Designing a nanobody against citrate lyase acyl carrier protein

Target, the citrate lyase acyl carrier protein from Sporomusaceae: MVLQTTAQAGTLESSDVMITVSPLPAGSGVEMELTSVVMKQYGEQIRSLMLEMLQEAQLTDVKLLVNDRGALECTLRARLTTALRRSCDEA

Starting nanobody (VHH): QVQLVESGGGLVQAEGSLRLSCLVSGDTIEYYPMGWYRQAPGKQREFVARIGFLGRPEYADSVRGRFTISKDNSKKTLYLQMGSLQPEDTAVYYCRLYKLPNYWGQGTQVTVSS

Modelled complex:
């Protein structure tokens, strides 16, 4: 998967997550900023899930902004998947 | 409630082929990895193949080149195409949905005769 542009999915409503993905230059690595209403309890699990999905997508140089409002696993996965797909589409 | 039901197992002669299916009800499969495992009598359950949420497959070395995993999100079905079957492939084959908590099927028997 190759990211072409910055893209976004989701909302900041309760039980949702807003995810923004951006390509970075080669060698930059993954840059992640995670904010969550459940940061203390689930922050590590959310971060691990995001990193696993980026690794599966073979993305090594990407900026990821995650603003979580209490999303379930299915919502986290759906929003990241959509953001990645949108980033691959040319606008 | 999520349920996984395997089918397509049976008795086949060595060098034969079978296609396993795993139908998922109660949820989407589009955003989740899925996999196949197998367990021969007296052995621990072992990994066979996995397909990621973007469709990238992974295989155990023992089946690479002979088995093909695929997933049809619209039919909520995971497939395993098994070719060049050998007696060592005899096992109960299990479908897995990588969701928390993990979901497993009840298994389908594959028996390969010499």
């Amino acid at each position: 998967m190759v990211l072409q542009t910055t893209a976004q999915a989701g909302t900041l409503e309760s039980s949702d997550v807003m995810i923004t993905v951006s390509p970075l230059p080669a060698g930059s690595g993954v840059e992640m900023e995670l904010t969550s209403v459940v940061m203390k309890q689930y922050g590590e699990q959310i971060r691990s899930l995001m990193l696993e999905m980026l690794q599966e997508a073979q993305l090594t140089d990407v900026k990821l902004l995650v603003n979580d409002r209490g999303a379930l696993e299915c919502t986290l996965r759906a929003r990241l998947t959509t953001a990645l797909r949108r980033s691959c589409d040319e606008a | 409630q999520v349920q996984l039901v395997e089918s397509g197992g049976g008795l086949v002669q060595a060098e034969g082929s079978l296609r396993l299916s795993c139908l998922v009800s109660g949820d989407t499969i589009e955003y989740y990895p899925m996999g196949w495992y197998r367990q021969a009598p007296g052995k621990q359950r072992e990994f066979v193949a996995r397909i990621g949420f973007l469709g990238r497959p992974e295989y155990a070395d023992s089946v690479r080149g002979r088995f093909t995993i695929s997933k049809d999100n619209s039919k909520k079905t995971l497939y395993l195409q098994m070719g060049s079957l050998q007696p060592e492939d005899t096992a109960v084959y299990y479908c897995r949905l990588y969701k928390l908590p993990n979901y497993w099927g009840q298994g389908t028997q594959v028996t390969v005769s010499s």

The site is mostly helical. From the nanobody's CDR1 loop, Glu30 forms a salt bridge with target Arg85, while Tyr31 and Tyr32 lie along the target helix carrying Arg77. From CDR2, Arg50 pairs with target Glu56, Phe53 rests near target Met53, and Leu54 meets target Met1 and Ala57. From CDR3, Leu100 reaches target Glu73. Residues are numbered sequentially along each chain, not by an antibody scheme.

All structures and binding outcomes here are computer predictions, not measurements. Each design is made from the best one so far, called the baseline, and compared with it.

1. What happens when the nanobody takes Tyr32 to His in CDR1? Result: The substitution is computed to be unfavorable, and Tyr32 stays. Tyrosine lies against target Glu73, Cys74 and Arg77, whereas the histidine design cannot be placed reliably. The smaller, more polar ring may cover this patch less well.

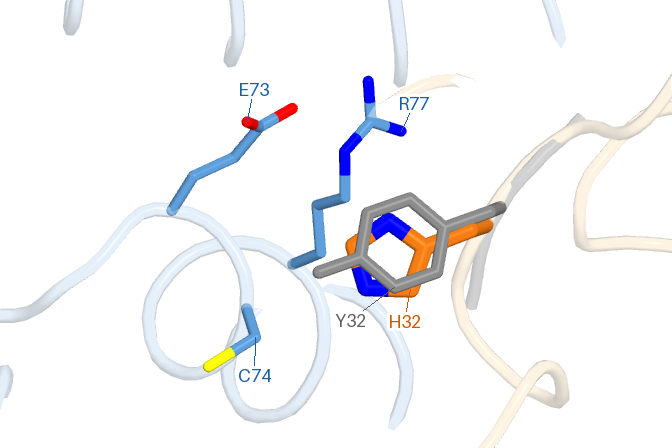
Tyr32 to His is shown with the old side chain in gray, the new one in orange, and target Glu73, Cys74 and Arg77 in blue. Dashes in these pictures mark polar contacts in a single prediction; the text goes by what most predictions agree on, which may be fewer bonds.

2. How does CDR2 respond to Arg50 to Ser together with Gly52 to Phe? Result: The pair is computed to be unfavorable and is dropped. In the baseline, target Glu56 has a salt bridge with Arg50 and a backbone hydrogen bond with Gly52. The variant's position is uncertain. Lost charge, crowding where glycine left room, or both could be responsible.

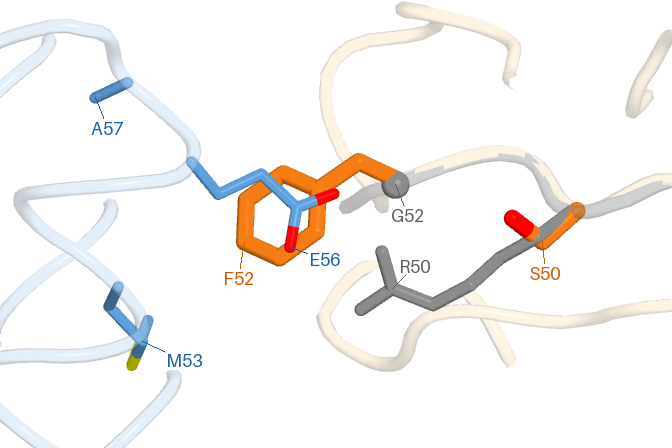
Arg50 to Ser and Gly52 to Phe are laid onto the earlier design's pose beside target Met53, Glu56 and Ala57.

3. What does Leu100 to Trp do in CDR3? Result: It is computed to be favorable, and this design becomes the baseline. Tryptophan keeps leucine's packing and backbone hydrogen bond with target Glu73 and also reaches target Gln45 and Leu49. The broad indole ring probably helps by covering nonpolar surface on a neighboring helix.

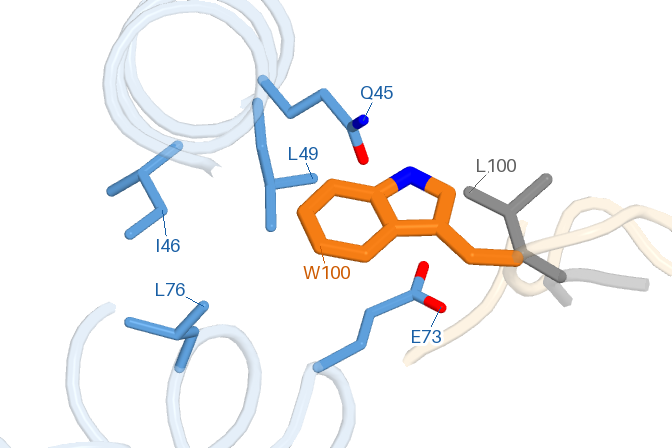
Leu100 to Trp appears with target Gln45, Ile46, Leu49, Glu73 and Leu76.

4. What about Leu54 to Phe in CDR2? Result: This design is computed to be strongly unfavorable, so Leu54 remains. Leucine sits against target Ala57, but with phenylalanine no dependable arrangement emerges. A larger, rigid ring may not fit the space that a branched aliphatic side chain occupies.

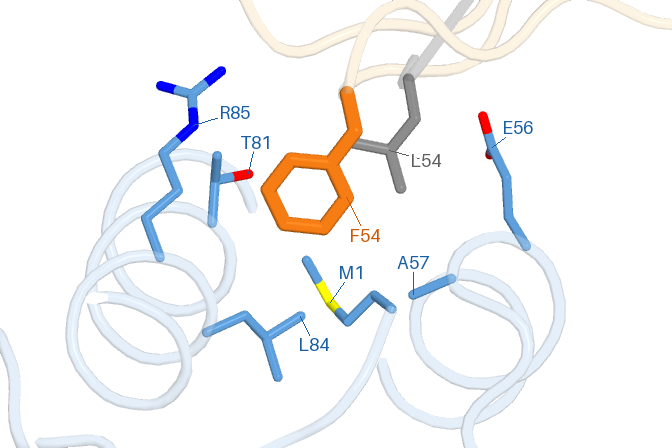
Leu54 to Phe is shown among target Met1, Glu56, Ala57, Thr81, Leu84 and Arg85.

5. How does Lys99 to Ser in CDR3 fare? Result: Serine is computed to be strongly favorable and is carried forward. Both residues only graze target Glu73, so their own contacts do not explain the gain. Elsewhere, nanobody Trp100 gains packing against target Leu76, while nanobody Arg50 loses its salt bridge to target Glu56. The shorter side chain may let the loop seat its tryptophan better.

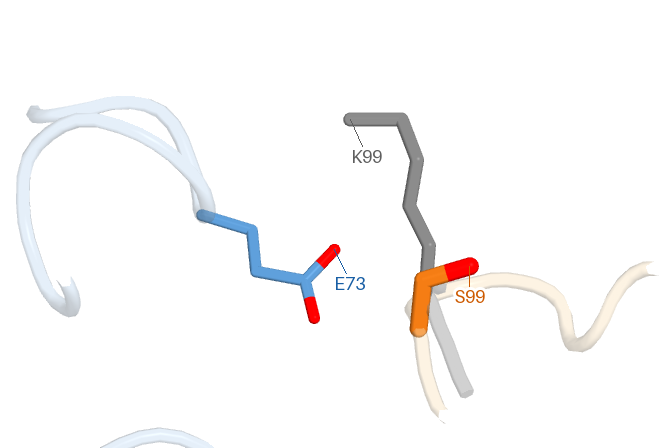
Lys99 to Ser is drawn beside target Glu73.

6. What follows from Tyr32 to Gln in CDR1? Result: The change is computed to be unfavorable and is set aside. Glutamine still meets target Arg77 but gives up the ring's contacts with Glu73 and Cys74. Nanobody Tyr31 also loses its backbone hydrogen bond to Arg77. At target Glu56, a salt bridge from nanobody Arg56 disappears and a backbone hydrogen bond with Phe53 appears, apparently too little compensation.

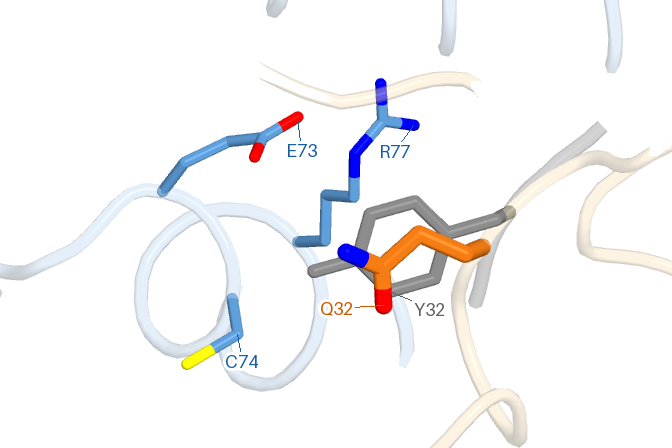
Tyr32 to Gln appears with target Glu73, Cys74 and Arg77.

7. What is the effect of Tyr31 to Arg in CDR1? Result: Arginine is computed to be strongly unfavorable, and the baseline holds. Tyr31 makes a backbone hydrogen bond to target Arg77 and lies over Arg77, Ala78 and Thr81. The arginine design has no trustworthy placement, perhaps because a long, positive side chain suits a helix bearing Arg77 and Arg85 poorly.

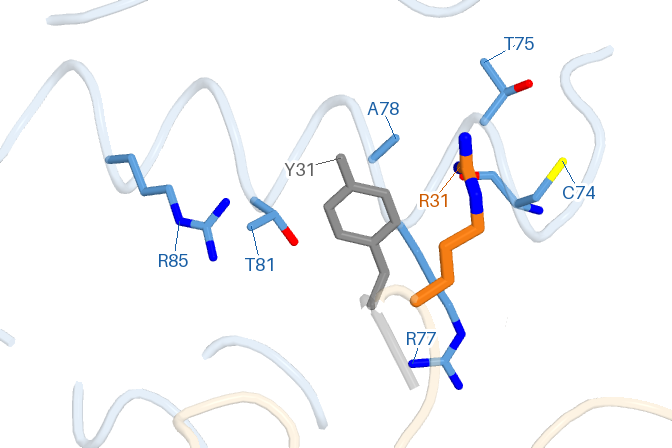
Tyr31 to Arg is laid onto the earlier design's pose near target Cys74, Thr75, Arg77, Ala78, Thr81 and Arg85.

8. How does the interface take Phe53 to Gln in CDR2? Result: The substitution is computed to be strongly unfavorable, and Phe53 is kept. Its ring nestles against target Met53, Glu56 and Thr81, and with glutamine the modelled complex becomes uncertain. A polar amide is probably a poor replacement for a hydrophobic ring spanning these helices.

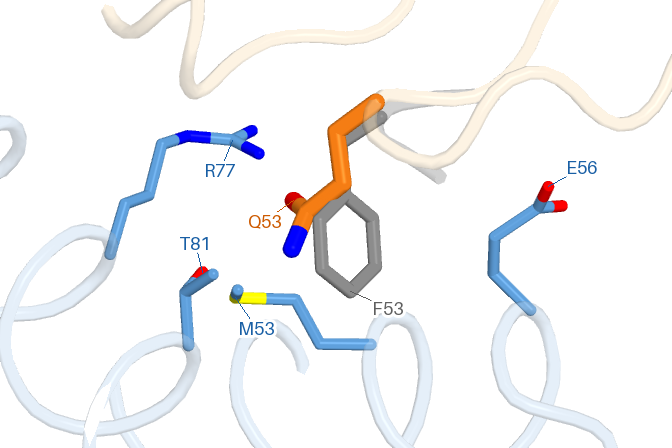
Phe53 to Gln is overlaid on the earlier design's pose with target Met53, Glu56, Arg77 and Thr81.

9. What comes of Tyr31 to Met in CDR1? Result: Methionine is computed to be strongly unfavorable and is not adopted. Tyrosine's seat on target Arg77, Ala78 and Thr81 gives way to an unreliable placement, so contacts cannot show why. Methionine is uncharged, which suggests that repulsion is not the only hazard here.

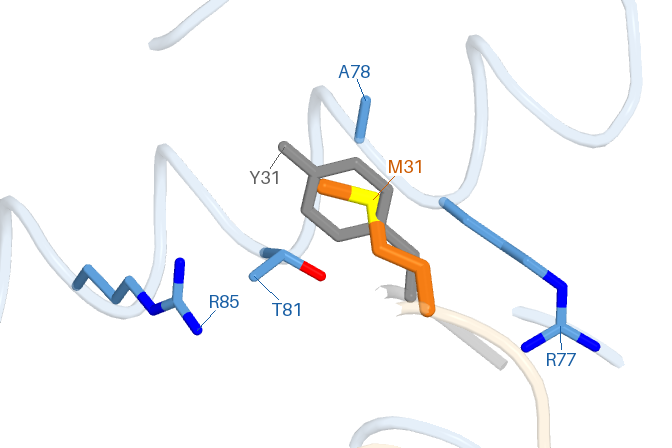
Tyr31 to Met is shown with target Arg77, Ala78, Thr81 and Arg85.

10. What do Tyr98 to Glu and Pro101 to Asn do together in CDR3? Result: The pair is computed to be favorable, and both enter the baseline. Tyr98 has a backbone hydrogen bond to target Arg77, which Glu98 merely brushes, and neither residue at 101 touches the target consistently. At target Glu56, nanobody Arg50 regains its salt bridge, Phe53 gains a backbone hydrogen bond, and Arg56 loses its salt bridge. The benefit may be indirect, and neither substitution can be credited alone.

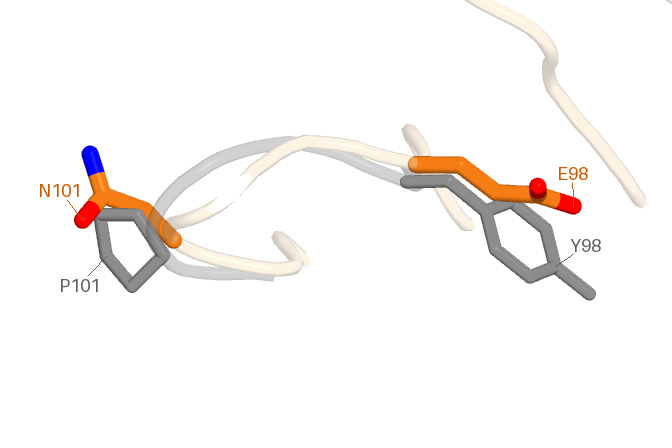
Tyr98 to Glu and Pro101 to Asn are shown with no target residue close enough to draw.

11. How does Tyr32 to Asn in CDR1 compare? Result: It is computed to be about neutral, so Tyr32 stays. Asparagine only skims target Arg77, where tyrosine covers Glu73, Cys74 and Arg77. The contacts do not explain why this loss is tolerated when histidine and glutamine are not, though those designs come from earlier baselines.

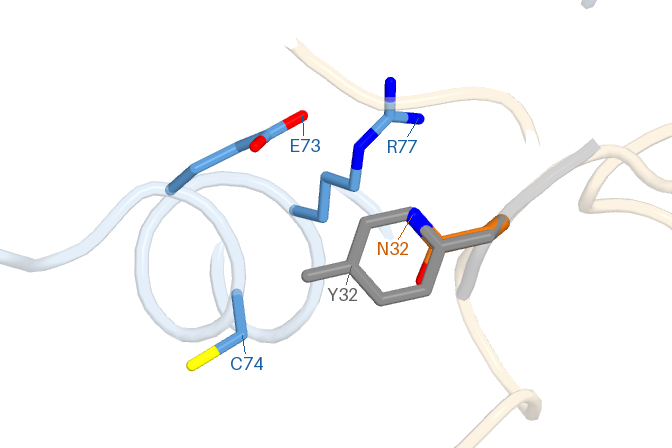
Tyr32 to Asn is drawn with target Glu73, Cys74 and Arg77.

12. What happens with Asn102 to Asp in CDR3? Result: The design is computed to be level with the baseline, which stands. Neither residue holds a lasting target contact. Nanobody Tyr32 gains a hydrogen bond to the backbone of target Cys74, without evident benefit.

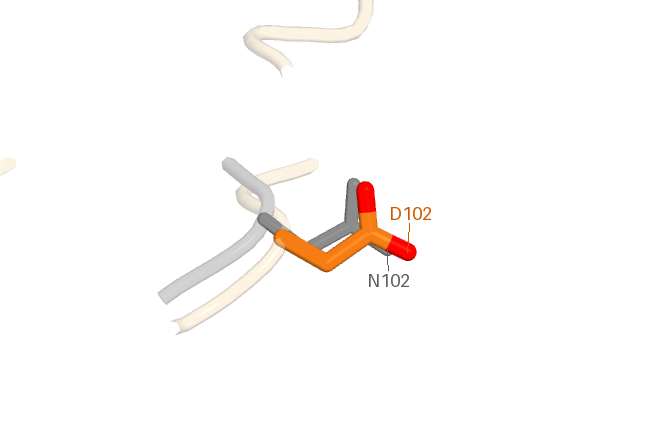
Asn102 to Asp appears with no target residue near enough to draw.

13. What does Tyr31 to Glu do in CDR1? Result: Glutamate is computed to be unfavorable and is discarded. It keeps the backbone hydrogen bond to target Arg77 and the packing against Arg77 and Ala78, but loses Thr81. Despite the nearby target arginines, the cost of partly burying a carboxylate may outweigh any attraction.

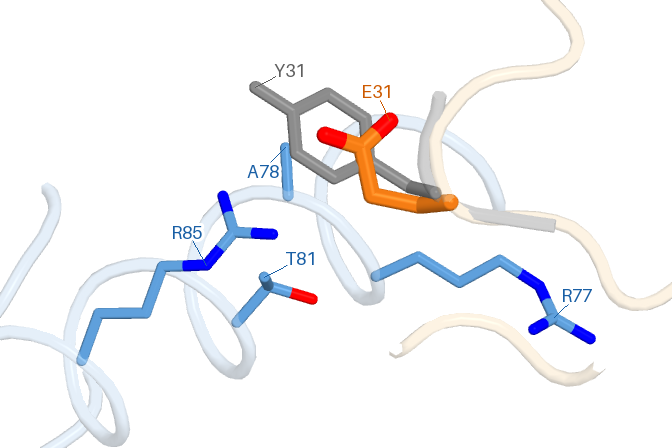
Tyr31 to Glu is shown beside target Arg77, Ala78, Thr81 and Arg85.

14. How does Phe53 to Leu in CDR2 fare? Result: This substitution is computed to be strongly unfavorable, and Phe53 remains. Leucine retains the packing against target Met53 and Glu56 and the backbone hydrogen bond to Glu56, but no longer reaches Thr81. Nanobody Leu54 also loses target Met1. Taken with the glutamine design, this suggests that the ring's size and shape matter, beyond its hydrophobicity.

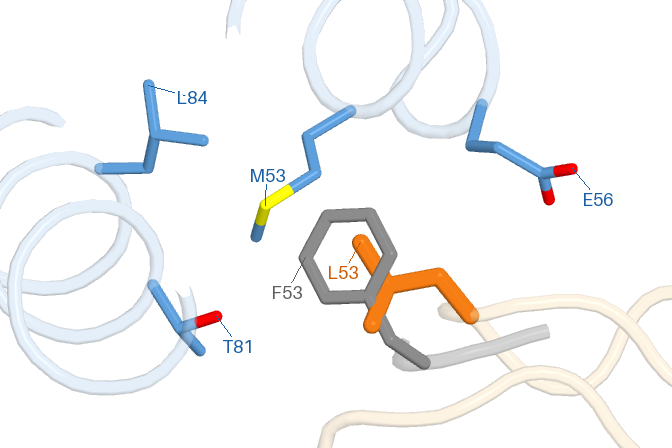
Phe53 to Leu appears with target Met53, Glu56, Thr81 and Leu84.

15. What is the effect of Pro57 to Thr in CDR2? Result: The change is computed to be roughly neutral and is not kept. Neither residue engages the target steadily. Nanobody Glu58 comes close to the like-charged target Glu56, and nanobody Phe53 loses its backbone hydrogen bond there, yet these shifts carry no clear cost.

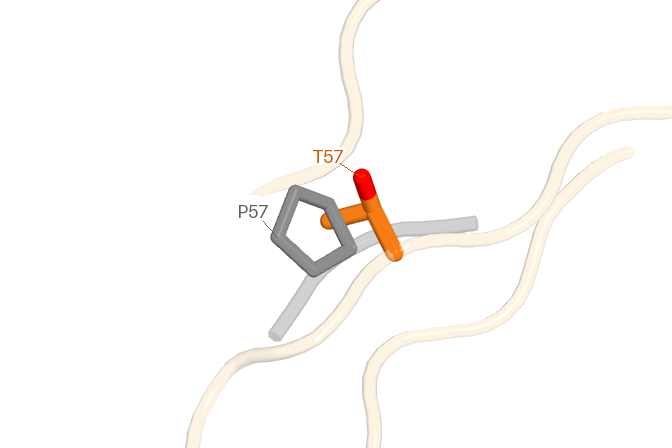
Pro57 to Thr is shown with no target residue within drawing range.

16. What about the nanobody's Glu58 to Gln in CDR2? Result: Removing this charge is computed to make little difference, and the baseline is unchanged. Neither side chain has a persistent target contact, which probably accounts for the indifference.

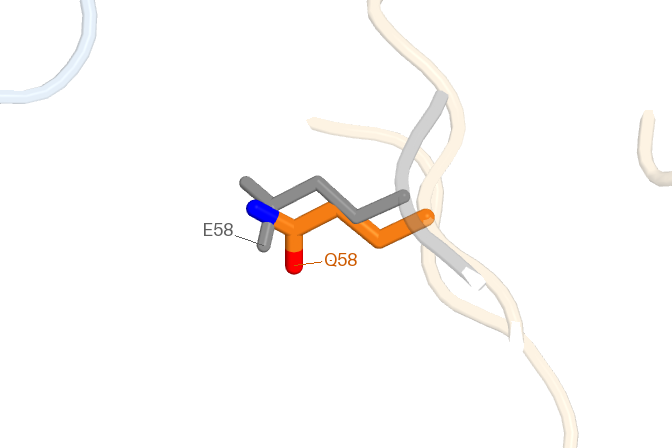
Glu58 to Gln appears with no target residue close enough to include.

17. How do Glu58 to Gln and Asn102 to Asp behave in combination? Result: Together they are computed to be about neutral, and neither is carried forward. Both positions still lack steady target contacts. Nanobody Tyr32 adds a hydrogen bond to the backbone of target Cys74 and nanobody Phe53 reaches target Leu84, a reminder that extra contacts need not improve predicted binding.

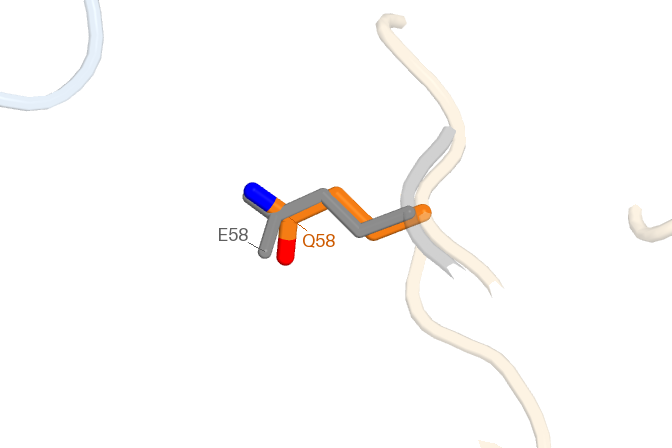
Glu58 to Gln is shown in the combined design, with no target residue near enough to draw.

18. What follows from Tyr31 to Val in CDR1? Result: Valine is computed to be on a par with tyrosine, which stays. It rests against target Cys74, Arg77 and Ala78, without tyrosine's Thr81 contact or backbone hydrogen bond to Arg77, while nanobody Phe53 gains target Leu84. A ring therefore seems dispensable here. Compact valine may fit where the more flexible arginine, methionine and glutamate do not.

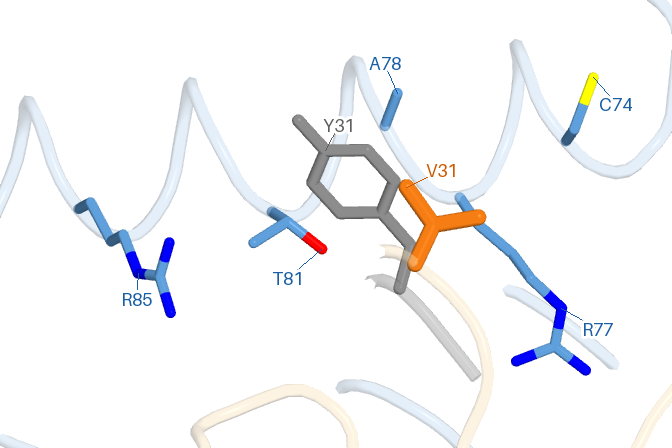
Tyr31 to Val is drawn with target Cys74, Arg77, Ala78, Thr81 and Arg85.

The best overall is design 10, which carries Tyr98 to Glu, Lys99 to Ser, Leu100 to Trp and Pro101 to Asn, all in CDR3. It is computed to be far more favorable than the start, and its interface is predicted with confidence.

Final nanobody: QVQLVESGGGLVQAEGSLRLSCLVSGDTIEYYPMGWYRQAPGKQREFVARIGFLGRPEYADSVRGRFTISKDNSKKTLYLQMGSLQPEDTAVYYCRLESWNNYWGQGTQVTVSS

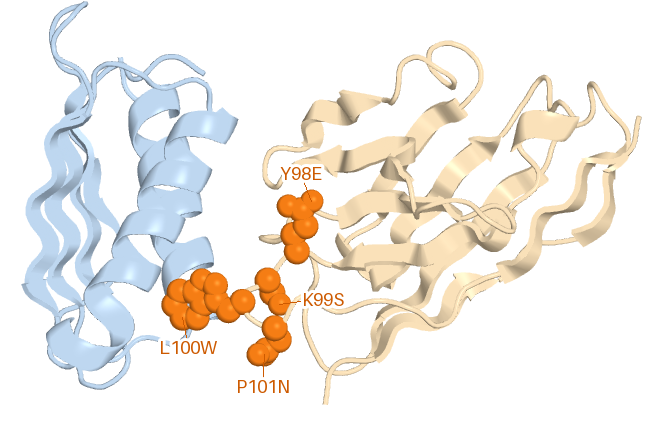
The whole final complex shows the target in pale blue and the nanobody in pale orange, with side chains that differ from the start as orange spheres.

The predictions favor a binder that lays aromatic rings across the target's helices. Nanobody Trp100 covers target Gln45, Ile46, Leu49, Glu73 and Leu76, and nanobody Phe53 spans target Met53, Glu56 and Thr81. Around the tryptophan, they favor a small serine over lysine at 99, and Glu98 with Asn101 as a pair, although these residues hardly meet the target.

Along the target's Arg77 helix, the favored nanobody residues are tyrosine or valine at 31 and tyrosine at 32, where asparagine is tolerated in the final background. Nanobody Leu54 supplies an aliphatic contact with target Met1 and Ala57. Salt bridges from nanobody Glu30 to target Arg85 and from nanobody Arg50 to target Glu56 complete the modelled interface, though neither is tested alone.

In the nanobody, the predictions argue against leucine or glutamine at 53, phenylalanine at 54, arginine, methionine or glutamate at 31, histidine or glutamine at 32, and Ser50 combined with Phe52. The substitutions tried at 57, 58 and 102, which lack steady target contacts, leave predicted binding about the same.